The site on subunit F of the V-type ATP synthase from the Parcubacteria group is largely greasy. Strands bearing the target's V44, F46, L69 and I71 lie between helices bearing F15, L85 and I89, with charged side chains and loop backbone around them. A binder has to cover this hydrophobic surface while making up for the water it strips from any polar group. All structures and binding outcomes here come from a structure prediction model, and nothing has been measured in the laboratory.

Target sequence: MKAAIIGEKNMVLAFNDLGMDVFAVDNYDDFEKAKQKISKDFAVVFITETIANKYNLDDLYDKALPAVLIIPGVKSELAEGSASLKKIIERALGSELNI

The starting design, a 94-residue minibinder that meets the target with two helices: SEELEEEIEEIKEEMEETLENLVELVQFIYKKIRKIGKMAAEDDDDDDDDDDEDELKRFKKELKGAVKEFVKLVVEYQHLKAKVKKIKKKLAAQ

Modelled complex:
Amino acid sequence: MKAAIIGEKNMVLAFNDLGMDVFAVDNYDDFEKAKQKISKDFAVVFITETIANKYNLDDLYDKALPAVLIIPGVKSELAEGSASLKKIIERALGSELNI
Amino acid sequence: SEELEEEIEEIKEEMEETLENLVELVQFIYKKIRKIGKMAAEDDDDDDDDDDEDELKRFKKELKGAVKEFVKLVVEYQHLKAKVKKIKKKLAAQ
């Protein structure tokens, strides 16, 4: 299974050749094309906060795979909140604890 | 049965351990992505590109390894989740 990164062009192109599929987004059409390429072959998709704030992500969260994780911006105060990250990852993996 | 319920709890403990590892990895991954992205977005006037290129190559190598491990653990977590679901189905059929 694979990983992908979706982000603004000037940032995300640096991640070529790192074992991730890279999707550069300048506009809505780019984002829609990237979503269409996100298949069941992906375990995880990282999305930059910039892109996540611009576009609706709801239909990416409708599926058990891939896990969708938002990369905090460089100024974000939420970068290392381990308890909230755990909850975010559980949700991304489609795991609501119901015993 | 008690045996099936006990098996579910054991698998949930394994899932919790895997999740804790996923949290640590994602914190590492976020730090590396932000550092690489910052270096790529900024034009620096470093006098020699040897030292900077070595550091960037190291960050990229570390990120590649961490992403590979993260994907592996996501797959393991989903396998464990499917196993729990299967056992719960057995339990409901009794």

Every change is to the binder, and each variant is built on and compared with the best design so far.

What happens when K60E and F70Y are made together in the second helix?

Result: Predicted affinity decreases sharply, and the starting design stays. E60 still touches the target's L18 but lacks the lysine's hydrogen bond to the backbone of A14. Y70 keeps the target's V44 and L69 but loses F46. A carboxylate cannot donate that hydrogen bond, and a hydroxyl may sit poorly among greasy strands, so either change could be responsible.

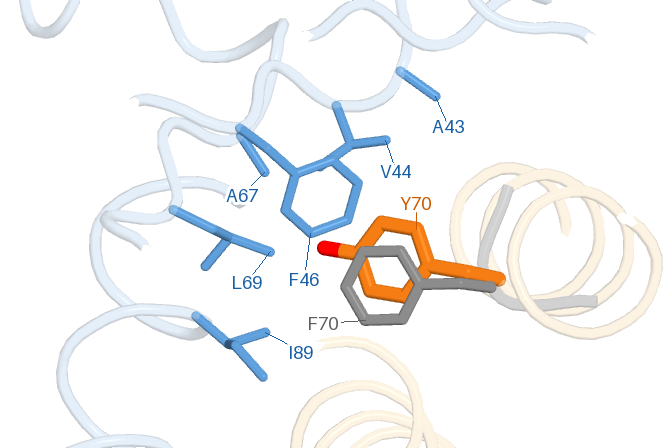
F70Y, with the old side chain in gray, the new in orange, and target residues including V44, F46 and L69 in blue. Only one of the repeated predictions is pictured each time, with dashes for its possible hydrogen bonds; the text goes by what most predictions agree on, which may be fewer bonds.

How does the design respond to I36A with Q78D?

Result: Predicted binding is much weaker, so neither change is kept. In the first helix, alanine no longer reaches the target's F15 as I36 does. In the second, D78 still touches the target's L65 but loses the glutamine's hydrogen bond to the backbone of L93. The two losses cannot be weighed separately here.

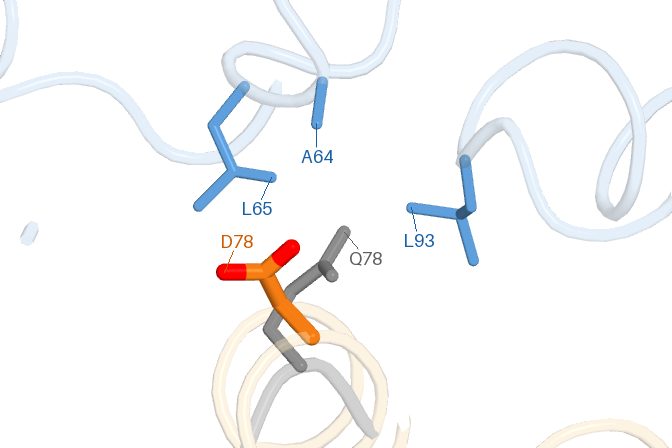
Q78D beside the target's A64, L65 and L93.

What does K88F do near the end of the second helix?

Result: Predicted affinity is about the same, and K88 stays. The lysine's hydrogen bond to the backbone of the target's N98 gives way to a ring resting on I99. The exchange may be even, or the target's tail may contribute little.

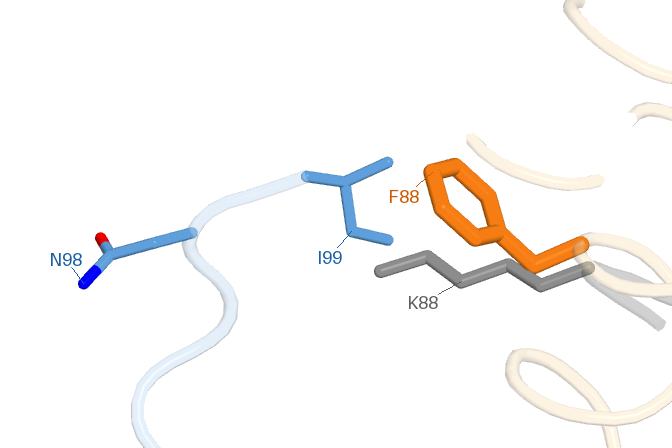
K88F with the target's N98 and I99.

What is the effect of V67R, midway along the second helix?

Result: There is a large decrease in predicted affinity, and the change is dropped. V67 lies against the target's M20, whereas the arginine variant cannot be placed on the target with confidence. A long, charged side chain probably does not fit this hydrophobic spot, though the uncertain structure cannot show why.

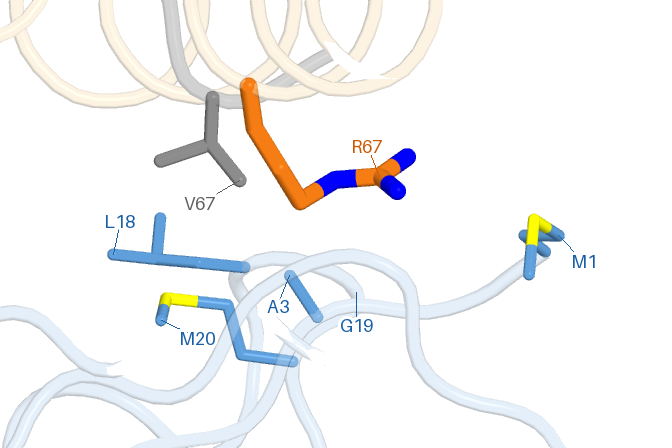
V67R among the target's M1, A3, L18, G19 and M20.

How does E16D, in the first helix, compare?

Result: Predicted binding is essentially unchanged, so E16 remains. The shorter acid keeps the salt bridge to the target's K86 and is no longer close to the like charge of E90. The binder's E20 also pairs with K86, while its K81 loses a backbone hydrogen bond to the target's G94. These shifts bring no net benefit.

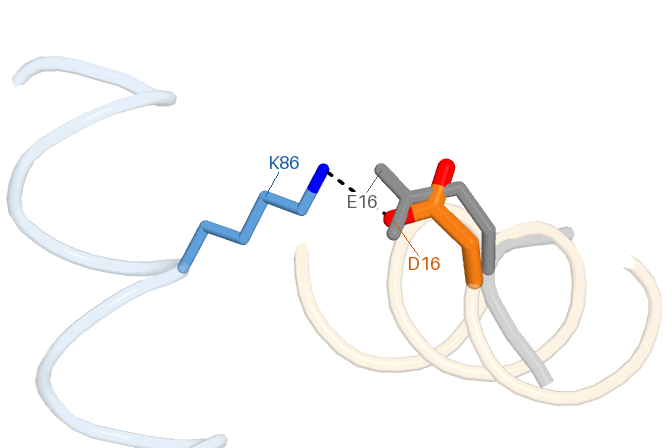
E16D and the target's K86.

What comes of Q78I?

Result: Predicted binding is weaker, and glutamine is retained. Isoleucine still packs against the target's L65, but its hydrocarbon side chain cannot hydrogen bond to the backbone of L93. Since this change is made alone, it suggests that the bond is useful in the starting design.

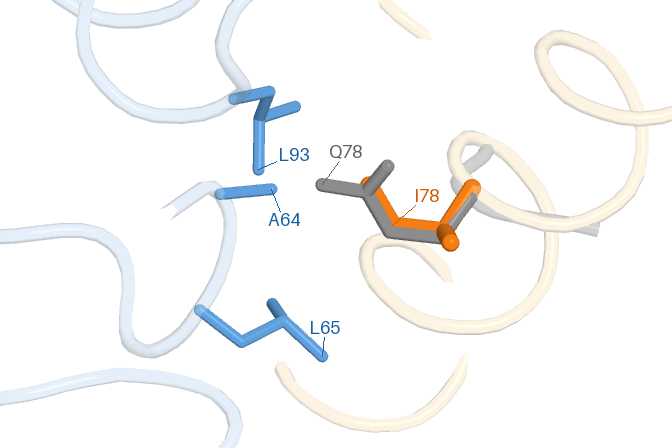
Q78I next to the target's A64, L65 and L93.

What does the aromatic substitution E16Y do?

Result: Predicted affinity holds about level, and the change is not adopted. Tyrosine gives up the salt bridge with the target's K86 and rests on L97, which the binder's K12 now touches too. The binder's R34 gains a hydrogen bond to the backbone of the target's S76. New contacts may offset the lost charge pair, or that pair may be worth little.

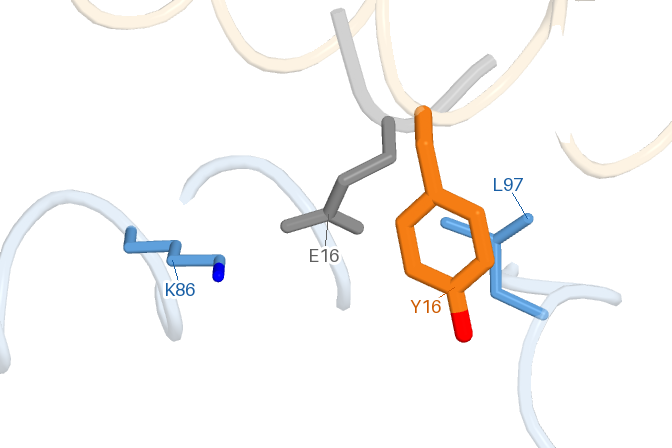
E16Y with the target's K86 and L97.

And what about E16S?

Result: Again predicted binding hardly moves, and the starting design stands. Serine makes no lasting contact with the target, so the salt bridge to K86 disappears with nothing in its place. The bridge therefore seems dispensable, perhaps because the target's nearby E90 repels the glutamate, or because water competes for both charges.

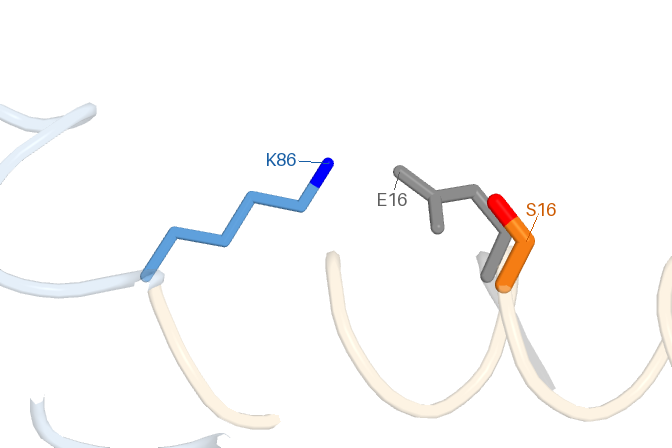
E16S near the target's K86.

What follows from pairing E9D with K31R in the first helix?

Result: No appreciable change in predicted affinity follows, and neither is kept. Both swaps preserve charge, and neither position has a persistent contact with the target before or after. The binder's K88 picks up the target's I99, to no evident effect.

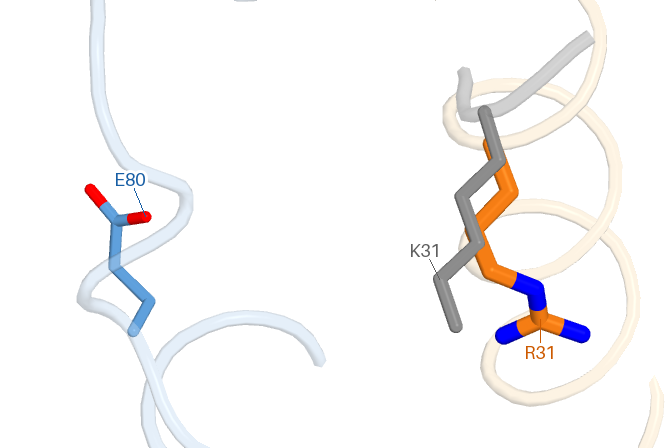
K31R and the target's E80.

How does L19Y, in the first helix, affect the design?

Result: Predicted affinity increases, and this variant becomes the best design so far. Leucine touches the target's K86, I89 and E90, while tyrosine leaves K86 and reaches L93. The larger ring plausibly covers more of the hydrophobic face of this target helix. Elsewhere, the binder's V71 and V74 gain the target's V44 and its Y30 gains L85, so a broader settling may contribute. The salt bridge from the binder's E16 is lost.

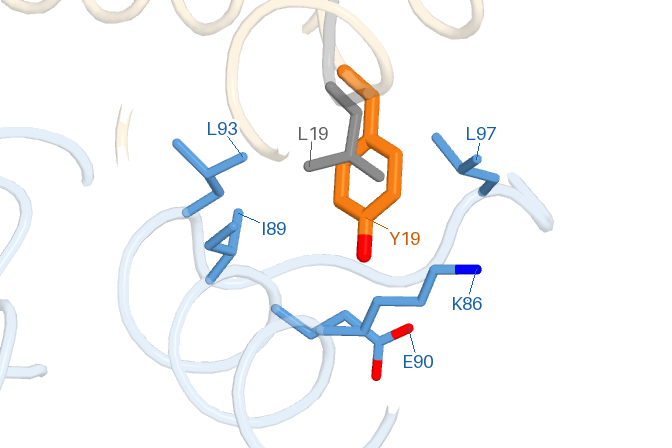
L19Y with the target's K86, I89, E90, L93 and L97.

With Y19 in place, what does Q78R do?

Result: Predicted binding becomes far weaker, and the change is discarded. In this design Q78 hydrogen bonds to the backbone of the target's A64 and L93, while arginine keeps only the contact with L65. The binder's V71 and V74 also lose the target's V44, and its V26 loses L85. Arginine can donate hydrogen bonds, but it may be too long for this space and so disturb the surrounding packing.

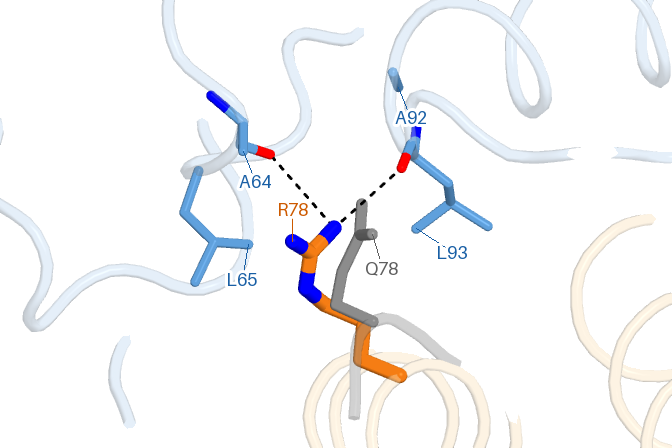
Q78R among the target's A64, L65, A92 and L93.

What happens with K12Y and K60M, one in each helix?

Result: Predicted affinity decreases, so both lysines stay. K12 lies against the target's I99, whereas Y12 only grazes E96 and L97. M60 keeps the target's L18 but loses the hydrogen bond to the backbone of A14, and the binder's L63 comes away from the target's F15. The earlier variant with K60E loses the same bond, which hints that it matters, but both variants include a second change.

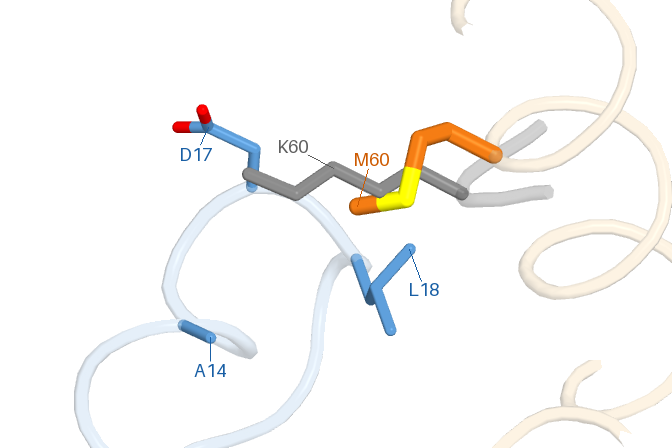
K60M beside the target's A14, D17 and L18.

What is the outcome of Y30F, in the first helix?

Result: Predicted binding is stronger, and F30 joins Y19 in the best design so far. Removing the hydroxyl ends a hydrogen bond to the backbone of the target's I70. The ring keeps the target's F46, I71, P72 and L85, however, and adds L69 and I88. In such greasy surroundings, the bond probably does not repay the cost of burying a hydroxyl, and the plain ring can settle more fully.

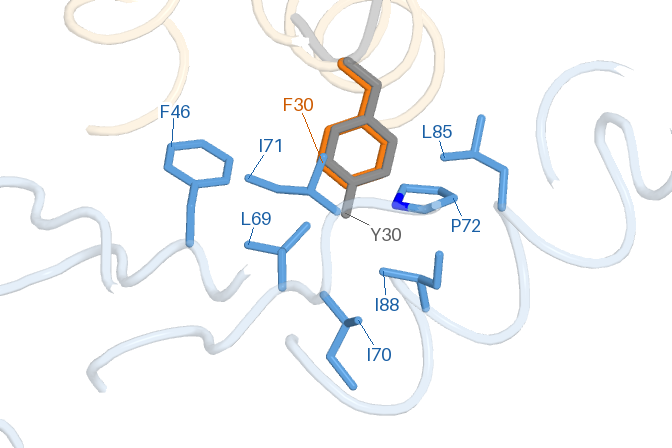
Y30F amid the target's F46, L69, I70, I71, P72, L85 and I88.

How does Y77T, in the second helix, fare?

Result: Predicted affinity is much as before, and Y77 is retained. Threonine touches the target's L93 just as tyrosine does, so the ring seems unnecessary for that contact. The binder's Y19 gains a hydrogen bond to the backbone of the target's G94, and its V23 shifts from the target's I89 to L85, without net gain.

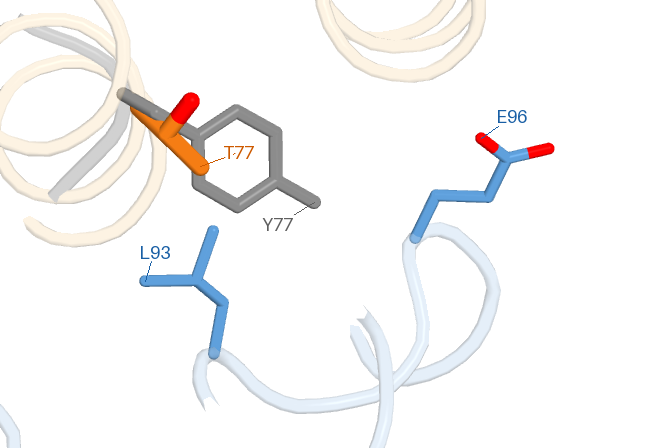
Y77T with the target's L93 and E96.

What does Q27A do in the first helix?

Result: It leaves predicted binding about the same and is not carried forward. Glutamine lies against the target's L85, which alanine scarcely reaches. That contact may be minor, or it may be offset as the binder's Y19 picks up the target's K86 and its K81 bonds to the backbone of G94.

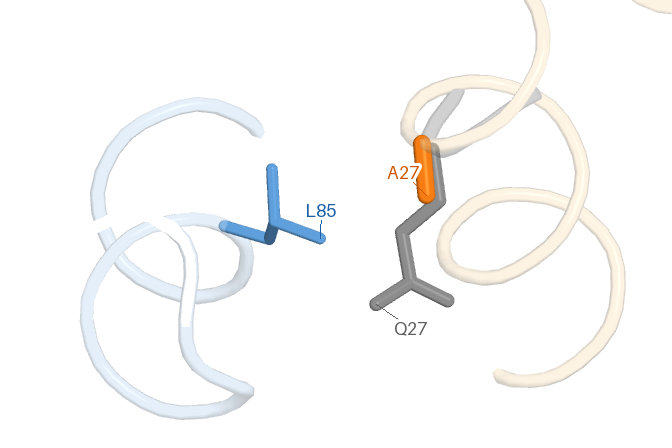
Q27A next to the target's L85.

What about V75L, in the second helix?

Result: Predicted affinity shows little difference, so V75 stays. Valine only brushes the target's M1 and A43, while leucine packs against both and against L65. However, the binder's V71 loses the target's M1, and its F70 trades F46 for I89. The extra bulk seems to redistribute packing more than add to it.

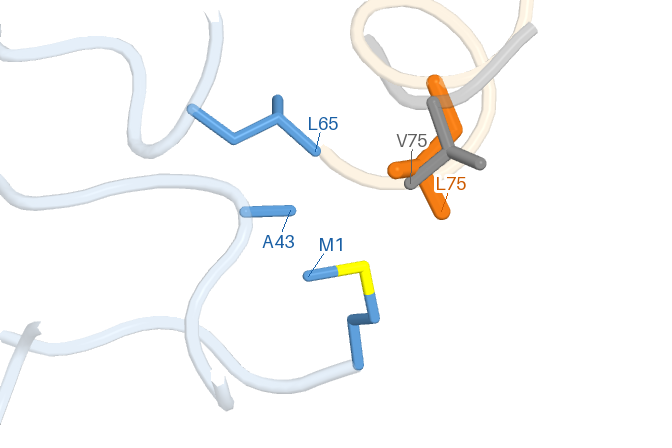
V75L with the target's M1, A43 and L65.

How does V26I, in the first helix, turn out?

Result: Predicted binding is neither clearly stronger nor weaker, and V26 remains. Isoleucine extends valine's contact with the target's I89 to F46, L69 and L85. At the same time, the binder's F30 loses the target's L69 and its F70 loses F46. The new side chain apparently takes over surface that its neighbors already cover.

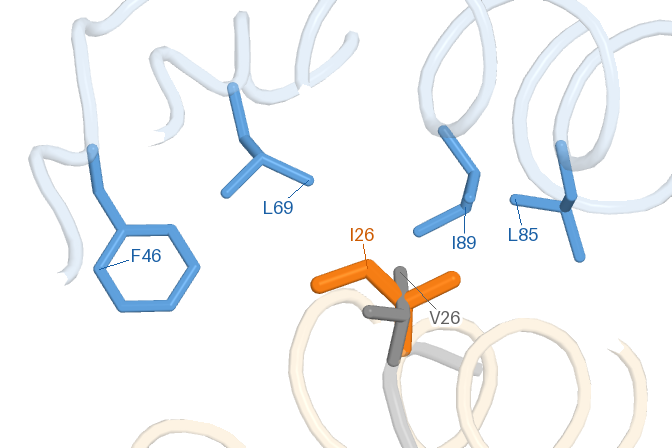
V26I among the target's F46, L69, L85 and I89.

What happens when G37I, in the first helix, is combined with Q78D?

Result: Predicted affinity increases, and both changes enter the best design so far. Glycine hardly touches the target's F15, whereas isoleucine packs against its M11, F15 and V74. D78 keeps the target's L65 but loses the glutamine's contact and backbone hydrogen bond with A64. The binder's Y19 also moves from the target's I89 toward G94 and S95. Filling the space at position 37 is a plausible source of the gain, since the earlier variant with Q78D fares badly, but neither change is tested alone.

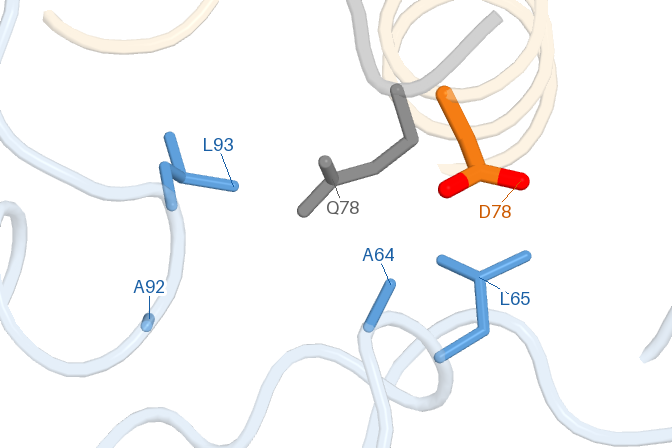
Q78D with the target's A64, L65, A92 and L93.

The best design overall carries L19Y, Y30F, G37I and Q78D. Its predicted binding is far stronger than that of the starting design, and its interface is modelled with confidence.

Final sequence: SEELEEEIEEIKEEMEETYENLVELVQFIFKKIRKIIKMAAEDDDDDDDDDDEDELKRFKKELKGAVKEFVKLVVEYDHLKAKVKKIKKKLAAQ

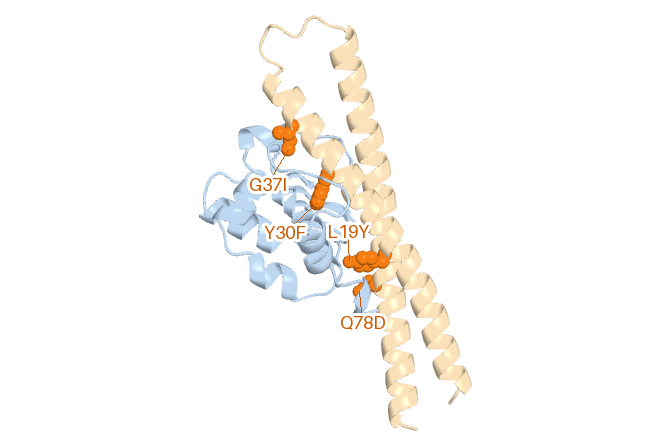
The whole final complex, with the target in pale blue, the binder in pale orange, and side chains that differ from the start as orange spheres.

For this target, the predictions favor broad hydrophobic coverage. On the binder's first helix, they favor phenylalanine over tyrosine at position 30, against the target's F46, L69, I71 and I88, and tyrosine over leucine at 19, near the target's L93. The binder's I33, I36 and I37 cover the target's F15, although I33 is never varied and the evidence for the other two comes from paired changes.

On the second helix, the predictions favor keeping the compact, nonpolar V67 against the target's M20 and, less certainly, F70 on the strands and K60 bonded to the backbone of the target's A14. Glutamine at binder position 78 is preferred to isoleucine or arginine, while aspartate is carried forward only alongside I37.

The clearest things to avoid are arginine at binder positions 67 and 78. Little predicted benefit comes from the substitutions tried at 9, 16, 27, 31, 77 and 88, or from extra bulk at 26 and 75, where neighboring side chains already reach much of the same surface.